# Fitting a helical minibinder to UreE

A phenylalanine projects from a helix of UreE, a urease accessory protein from Citrobacter, and lies against both helices of a 65-residue minibinder. All structures and outcomes here are computed: a prediction of the interface judges each mutant, and nothing is measured in an assay.

Target sequence: MYLIERTLGNINSHGALDLSAEDIKHDVLVLEQWEAQKSRCRKKSQFGYDIGLSLDRHLRLNDGDILLYDKNNRYLLTVKIQLRRVMIVDLGLFGVEKITDLLTRAFELGHALGNQHWKAVIKGYCVFIPIVVADKMLASVMKSHGYTEGQYYFTEGEKVIPLLTPSESRLLFGGTEEAHTHVHIDH

Starting binder: HPTIQKLQDFVKALFGMVFQMSDDGNDEKFRELKDLLMRLMDAAENGDDDEDIEELFQQLLRAAQ

Structure prediction before any mutation:
């Protein structure tokens, strides 16, 4: 097990390690955003090494942080912070001329997602739900409420970030900052 | 005409209220909101004008508080 108590820099910084010319084994510790906020974590790297993080409480991991650099074995371990995937439901997909249908979908979706205690952001007619359970479970809930394929889809959190305000992003991807579910209600 | 923005605000408010009531497990308020929604849908299907529909929506907002 590798024990990590500090970072050695960041691969994305100016003056970072020159990795272009050498036969370096680039290993990655993949963390979700909320895992990267913890001072202690134990997880396997992509190569299968057992990595223990025991960081100072004031130190927060960023994407591209260097955890290990072993010149003798030509081994590099960096952090990759992966955002949660997001389910998107477009309430306006069937048009908005039938107001009763639109309102029924909003009511039923709000009820279904609230009963699951999931987080959600609504913006325009689109509802964004962070994926914290298996895709099959989410799809099962959607199908039980009459949604079919094409009425909702899954995408990478990174693709959703440009569509959101900072507060909306914190709601979807902040993890432990909000213990309760929250819907952004904005005029 | 501002209809699109008004409808988006309406959908957002309805979704948010129902989501919050269901998350809180408030069965009494949930039933109250459901009853108001059913009246709203009946008004819309009967061809009631936009003013009547908006009044029912305002009642729903007040009930959610």
């Amino acid at each position: 097990m590798y024990l990590i108590e500090r970072t050695l820099g960041n691969i994305n910084s100016h003056g970072a390690l020159d990795l272009s010319a050498e036969d370096i084994k680039h290993d990655v510790l993949v963390l979700e955003q909320w895992e990267a906020q913890k001072s202690r974590c134990r997880k396997k790297s992509q190569f299968g090494y057992d990595i223990g993080l025991s960081l100072d409480r004031h130190l927060r991991l960023n994407d591209g942080d260097i955890l290990l650099y072993d010149k003798n074995n030509r081994y590099l371990l960096t952090v990759k912070i992966q955002l949660r995937r997001v389910m998107i439901v477009d309430l306006g997909l069937f048009g908005v001329e039938k107001i009763t249908d639109l309102l029924t979908r909003a009511f039923e979706l709000g009820h279904a997602l609230g009963n699951q205690h999931w987080k959600a952001v609504i913006k325009g007619y689109c509802v964004f739900i962070p994926i914290v359970v298996a895709d099959k479970m989410l799809a099962s809930v959607m199908k039980s409420h009459g949604y079919t394929e094409g009425q909702y889809y899954f995408t990478e959190g990174e693709k959703v970030i440009p569509l959101l305000t900072p507060s909306e992003s914190r709601l979807l991807f902040g993890g432990t900052e909000e213990a309760h579910t929250h819907v952004h209600i904005d005029h | 005409h501002p209809t699109i923005q008004k409808l988006q605000d309406f959908v957002k408010a309805l979704f948010g209220m129902v989501f919050q009531m269901s998350d809180d497990g408030n069965d009494e308020k949930f039933r109250e909101l459901k009853d108001l929604l059913m009246r709203l849908m009946d008004a819309a299907e009967n061809g009631d004008d936009d003013e009547d529909i908006e009044e029912l929506f305002q009642q729903l907002l007040r009930a959610a508080q």

That phenylalanine is target Phe107. Binder helix 1 runs past it, placing Phe15 between the target helix and the strand residues Ile122 and Val127, while binder helix 2 covers target Thr100, Leu103 and Phe107. Below, positions up to 65 belong to the binder and higher numbers to the target. Each mutant is made from the best design so far, called the current lead.

## The center of helix 1 and its helix 2 flank

With F15M/F19Y/S22G, binding is expected to decrease relative to the starting design. Met15 keeps target Ile122 and Val127 but loses Gly110, Leu113, Ala120 and Val183. Tyr19 gains a hydrogen bond to the Trp118 backbone, while Gly22 only grazes the target. Lost packing may outweigh the new bond, though no one swap can be blamed.

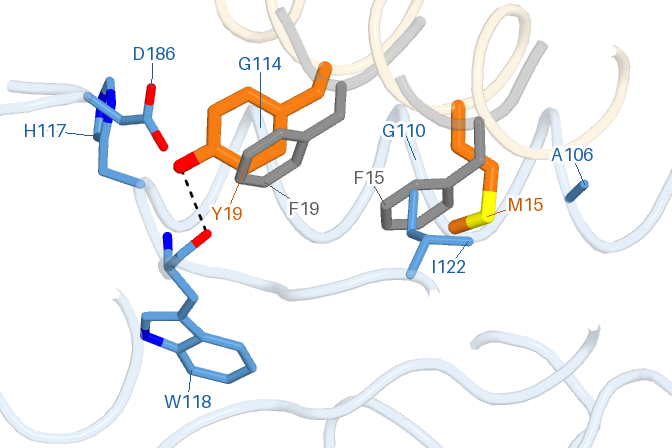
F19Y and F15M, with old side chains gray and new ones orange, near target Ala106, Trp118 and Ile122 in blue. These views use one predicted model apiece and draw its polar contacts as dashes; the discussion ignores those that don't recur across predictions.

In mutant F15L/S22Y/F30N, predicted binding is greatly diminished. No reliable pose emerges, so the new contacts are unknown. The swaps remove two aromatic rings from the interface and add one where the small Ser22 meets target His111 and Gly114.

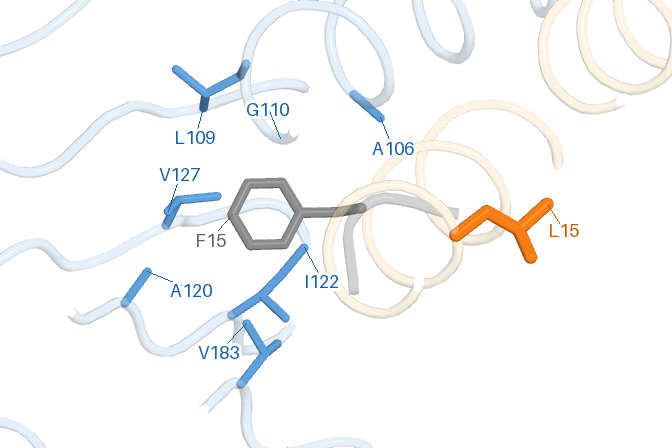
F15L laid onto the earlier pose, near target Leu109, Ile122 and Val127.

Against UreE, L37M makes for a worse predicted binder. Leu37 rests on target Leu103 and Phe107, and the mutant cannot be placed with confidence. Methionine is also hydrophobic, so leucine's branched shape may be what matters.

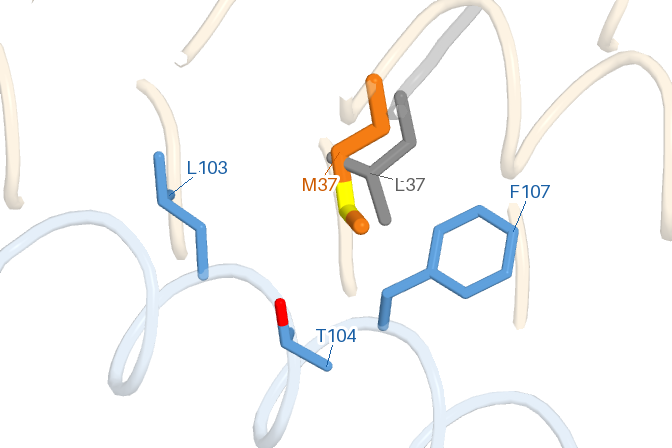
L37M beside target Leu103, Thr104 and Phe107.

## Between the target's strands and helix

The G16I mutant is predicted to gain affinity, and it becomes the current lead. Gly16 hardly reaches target Val183 and Ile185, whereas Ile16 nestles against Ile122 and Ile185. The side chain probably covers an unused hydrophobic patch, and replacing glycine may also steady the helix. Elsewhere, binder Gln8 and Asp9 gain hydrogen bonds to the Gly92 backbone and Tyr125, respectively, while some nearby packing is lost.

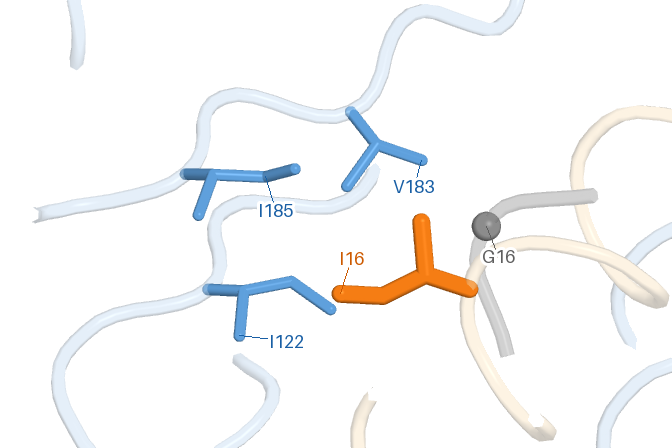
G16I beside target Ile122, Val183 and Ile185.

Set F15Y/L37M/E45G against the current lead, and the mutant is modelled to bind far more weakly. Its pose is uncertain. L37M is already unfavorable alone, and Tyr15 would bring a hydroxyl among target Leu91, Leu109 and Val127, where burying a polar group is probably costly. Glu45 has only a glancing contact with Thr100 to lose.

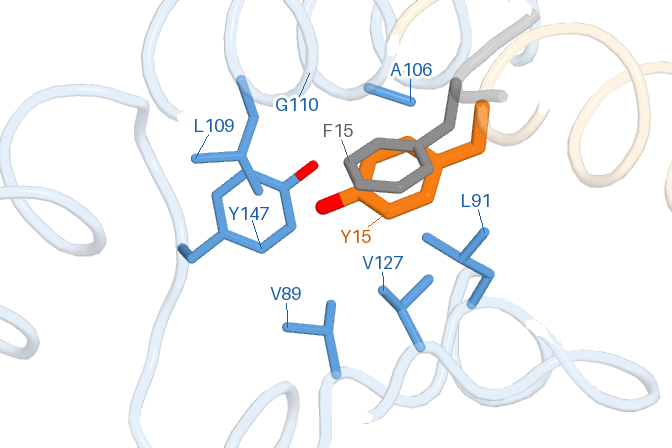
F15Y among target Leu91, Leu109, Val127 and Tyr147.

Once I16W/Q20I/S22Y is introduced, binding is expected to fall sharply. In the lead, Ile16 meets target Ile122 and Ile185, Gln20 brushes Val183, and Ser22 hydrogen-bonds to His111. The two large rings may crowd the interface, but there is no dependable pose to confirm this.

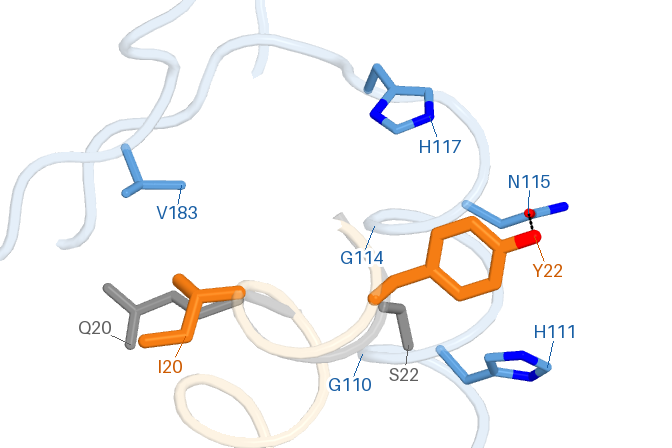
S22Y and Q20I near target His111, Gly114 and Val183.

In mutant F10L/F19K/S22T, predicted binding is enhanced, and all three swaps pass into the current lead. Leu10 keeps the contact with target Leu103. Lys19 lies along Gly110, Leu113 and Ala120, as phenylalanine does, and adds a hydrogen bond to the Trp118 backbone. Thr22 loses serine's bond to His111 but extends its packing to Asn115. Lysine's hydrocarbon stem and polar tip plausibly suit this spot, although the gain cannot be assigned to one swap.

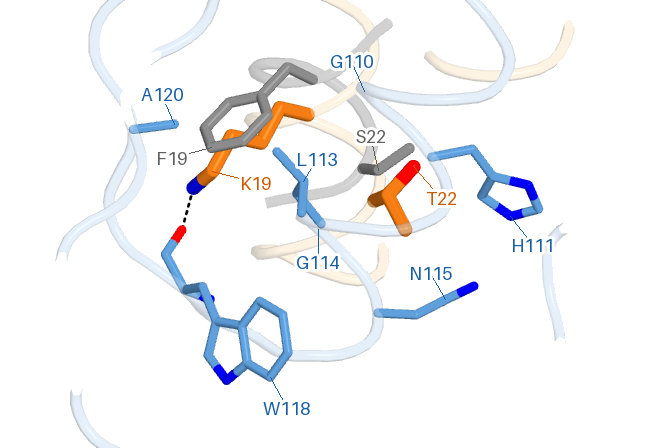
F19K and S22T near target His111, Leu113, Asn115 and Trp118.

K19T/T22Q/L37V makes for a much worse predicted binder, with no trustworthy pose. It shortens the side chains that reach target Trp118 and Phe107 and lengthens the one against Gly114. Any of these changes could spoil the fit.

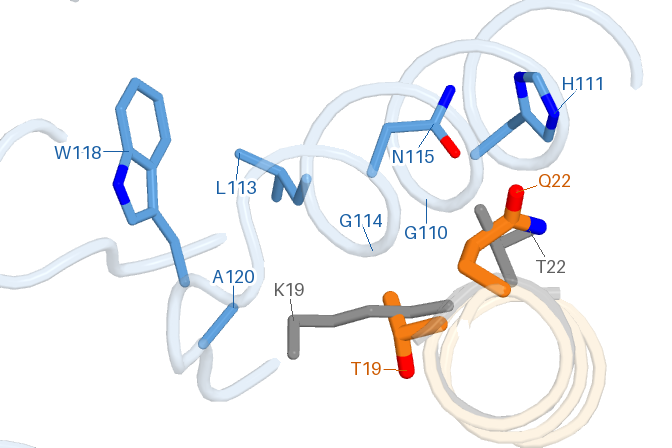
K19T and T22Q near target His111, Gly114 and Trp118.

The Q8N/F15H/D23E mutant is expected to lose much of the lead's affinity. Its placement is unresolved, but histidine would put a polar ring in the hydrophobic pocket around Phe15. The other swaps alter the reach of side chains that meet target Tyr125 and His117.

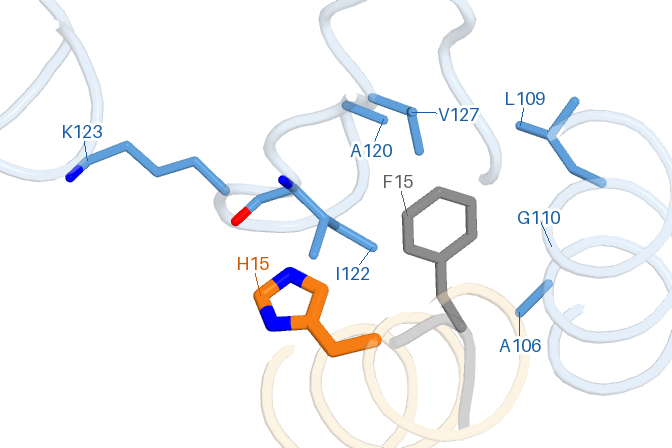
F15H laid onto the earlier pose, near target Leu109, Ile122 and Val127.

## Around target Gly110 and His111

Compare T22I with the current lead: the mutant is computed to bind more weakly. Both side chains touch target His111, Gly114 and Asn115, so the contacts do not explain the difference. These fairly polar surroundings may prefer a small residue with a hydroxyl.

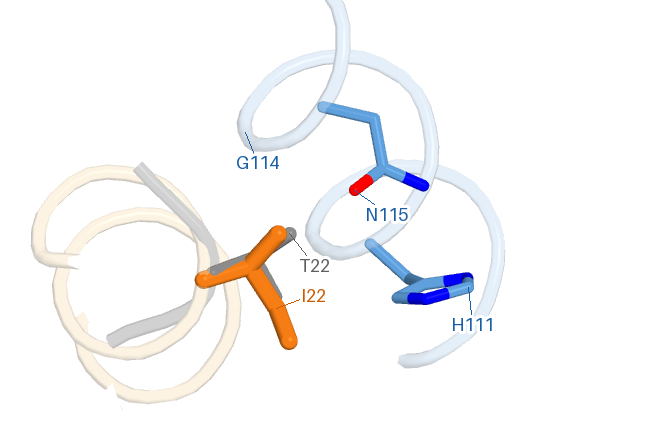
T22I beside target His111, Gly114 and Asn115.

With F30N, binding is expected to decrease. Binder Phe30 lies against the rings of target Phe107 and His111, while Asn30 makes no lasting contact with the target. The small amide apparently cannot replace that aromatic packing.

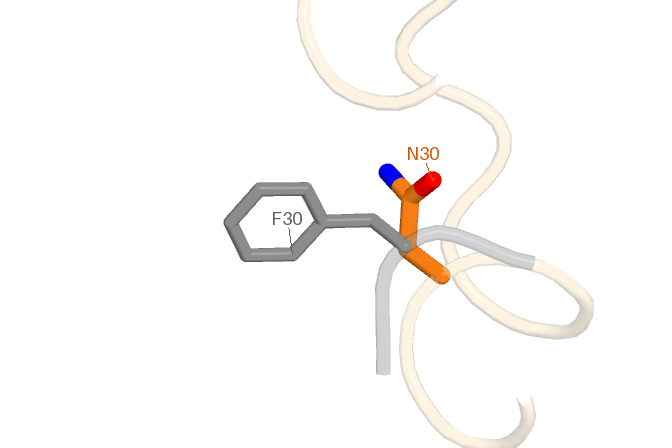
F30N with the old binder laid onto the new pose, and no target residue near enough to draw.

In mutant F15I, predicted binding is diminished. Ile15 touches only target Ala106 and Ile122, giving up Leu109, Gly110, Leu113, Ala120 and Val127. Binder Lys19 also loses its bond to Trp118, and new contacts, including a backbone bond to Gly110, do not compensate. The pocket seems to need the ring's size and shape as well as its hydrophobicity.

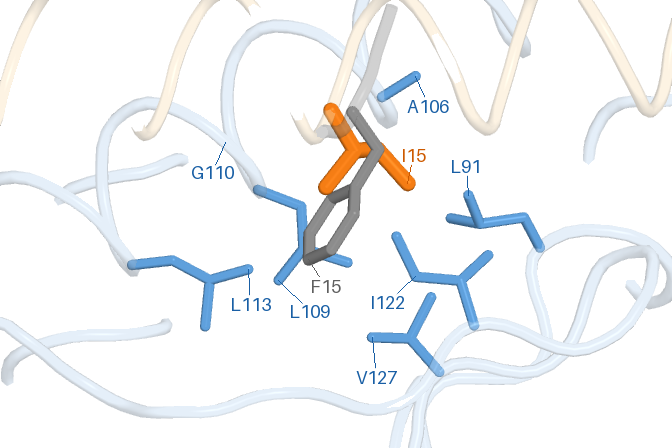
F15I among target Ala106, Leu109, Ile122 and Val127.

Against the target, V18H/D23T/E45V makes for a far worse binder in the prediction, and its pose is unreliable. Histidine may be too large where Val18 meets target Phe107, Gly110 and His111, and threonine may fail to reproduce the hydrogen bond from Asp23 to His117.

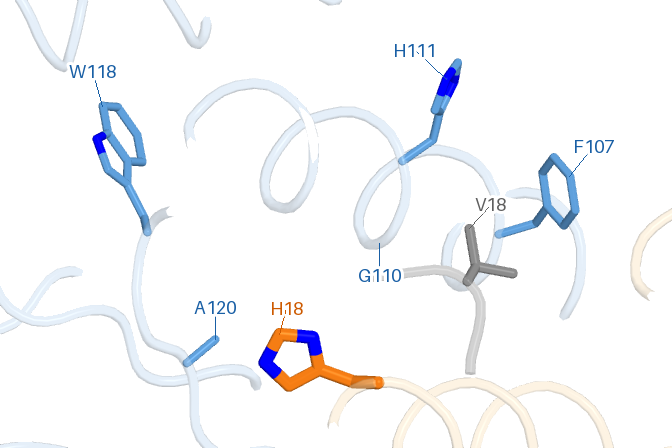
V18H laid onto the earlier pose, near target Phe107, Gly110 and His111.

The K19T mutant is predicted to lose a great deal of affinity, so this swap is damaging even without its earlier companions. No convincing pose remains. A short, branched threonine probably cannot span target Gly110, Leu113 and Ala120 as lysine and phenylalanine do, or reach the Trp118 backbone.

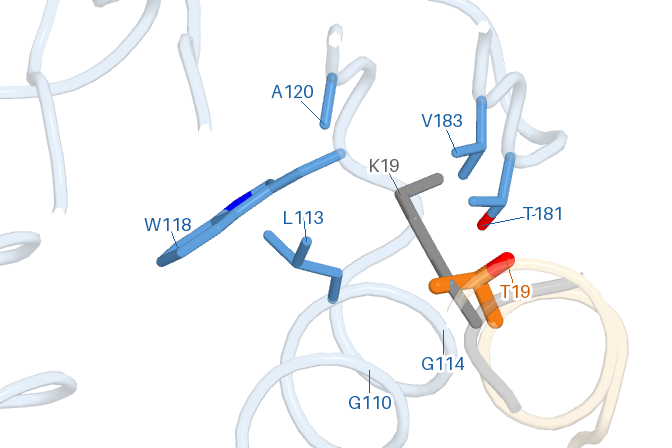
K19T near target Gly110, Leu113, Trp118 and Ala120.

## Along helix 1 from its amino end

Take Q8K versus the current lead: the mutant is modelled to bind more tightly, and the swap is kept. Gln8 contacts target Gly124 and Tyr125. Lys8 retains Tyr125 and reaches Gly92 and Phe94, while binder Gln5 gains a hydrogen bond to Tyr125. The longer chain may help by bridging two target loops.

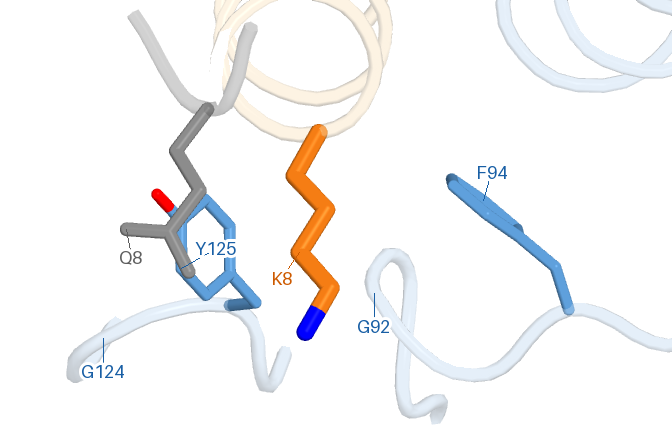
Q8K near target Gly92, Phe94, Gly124 and Tyr125.

Once V18L is made, binding is expected to drop steeply. Val18 sits against target Phe107, Gly110 and His111. Because glycine has no side chain, the helices can approach closely here, and even one extra carbon may push them apart. The mutant's pose is too uncertain to verify this.

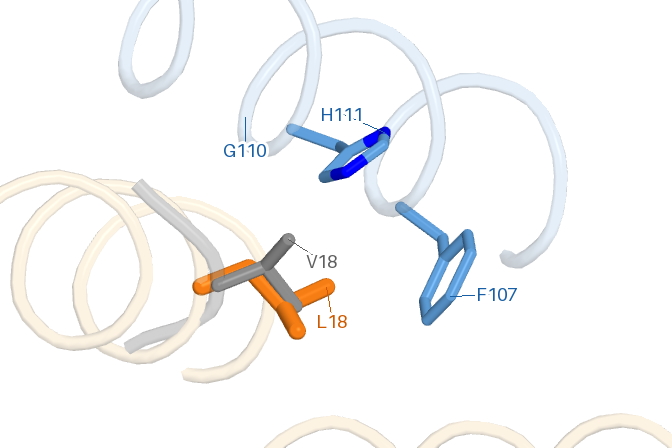
V18L beside target Phe107, Gly110 and His111.

In mutant L7V/K8L/L14R, predicted binding is greatly diminished, and no clear pose is found. The swaps shorten the side chain on target Phe94, Ile99 and Leu102, remove the bridging lysine, and put a charge where Leu14 meets Leu103 and Phe107. Burying that charge is a plausible penalty, though it is not tested alone.

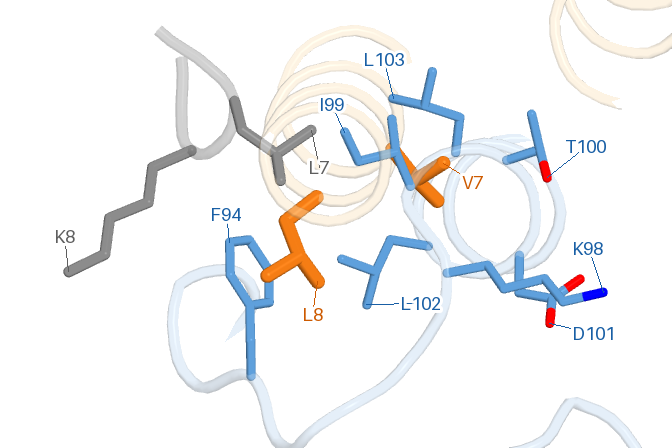
K8L and L7V laid onto the earlier pose, near target Phe94, Ile99 and Leu102.

## The whole interface

The best design overall carries Q8K/F10L/G16I/F19K/S22T. It is predicted to bind far better than the start, with a confidently modelled interface.

Final binder: HPTIQKLKDLVKALFIMVKQMTDDGNDEKFRELKDLLMRLMDAAENGDDDEDIEELFQQLLRAAQ

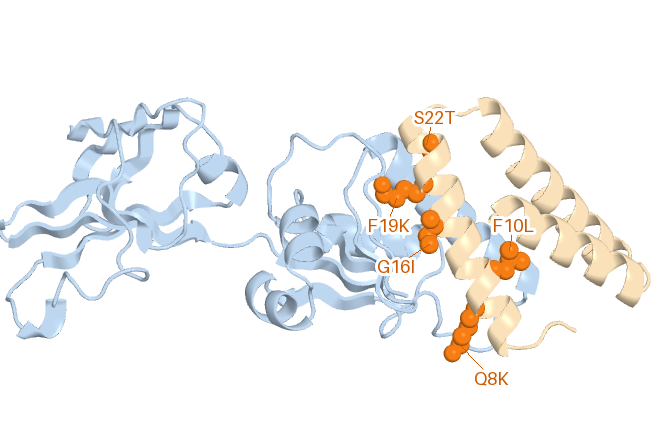
The final complex, with the target pale blue, the binder pale orange and side chains that differ from the start as orange spheres.

The predictions favor a closely fitted hydrophobic center on the binder: phenylalanine at 15 between the target's helix and strands, isoleucine at 16 against Ile122 and Ile185, and a compact valine at 18 over Gly110. Binder Leu14, Phe30 and Leu37 complete the cover around target Phe107.

At the edges, they favor long side chains at 8 and 19, with lysine serving at both, and a small hydroxyl-bearing residue at 22. Binder Asp23 keeps its hydrogen bond to target His117, though its contribution is never isolated.

The changes to avoid, according to the predictions, are smaller residues at 15, 19 or 30, extra bulk at 18 or 22, and methionine at 37. Polar rings at 15 and a charge at 14 also look unfavorable, but that evidence comes only from combined swaps.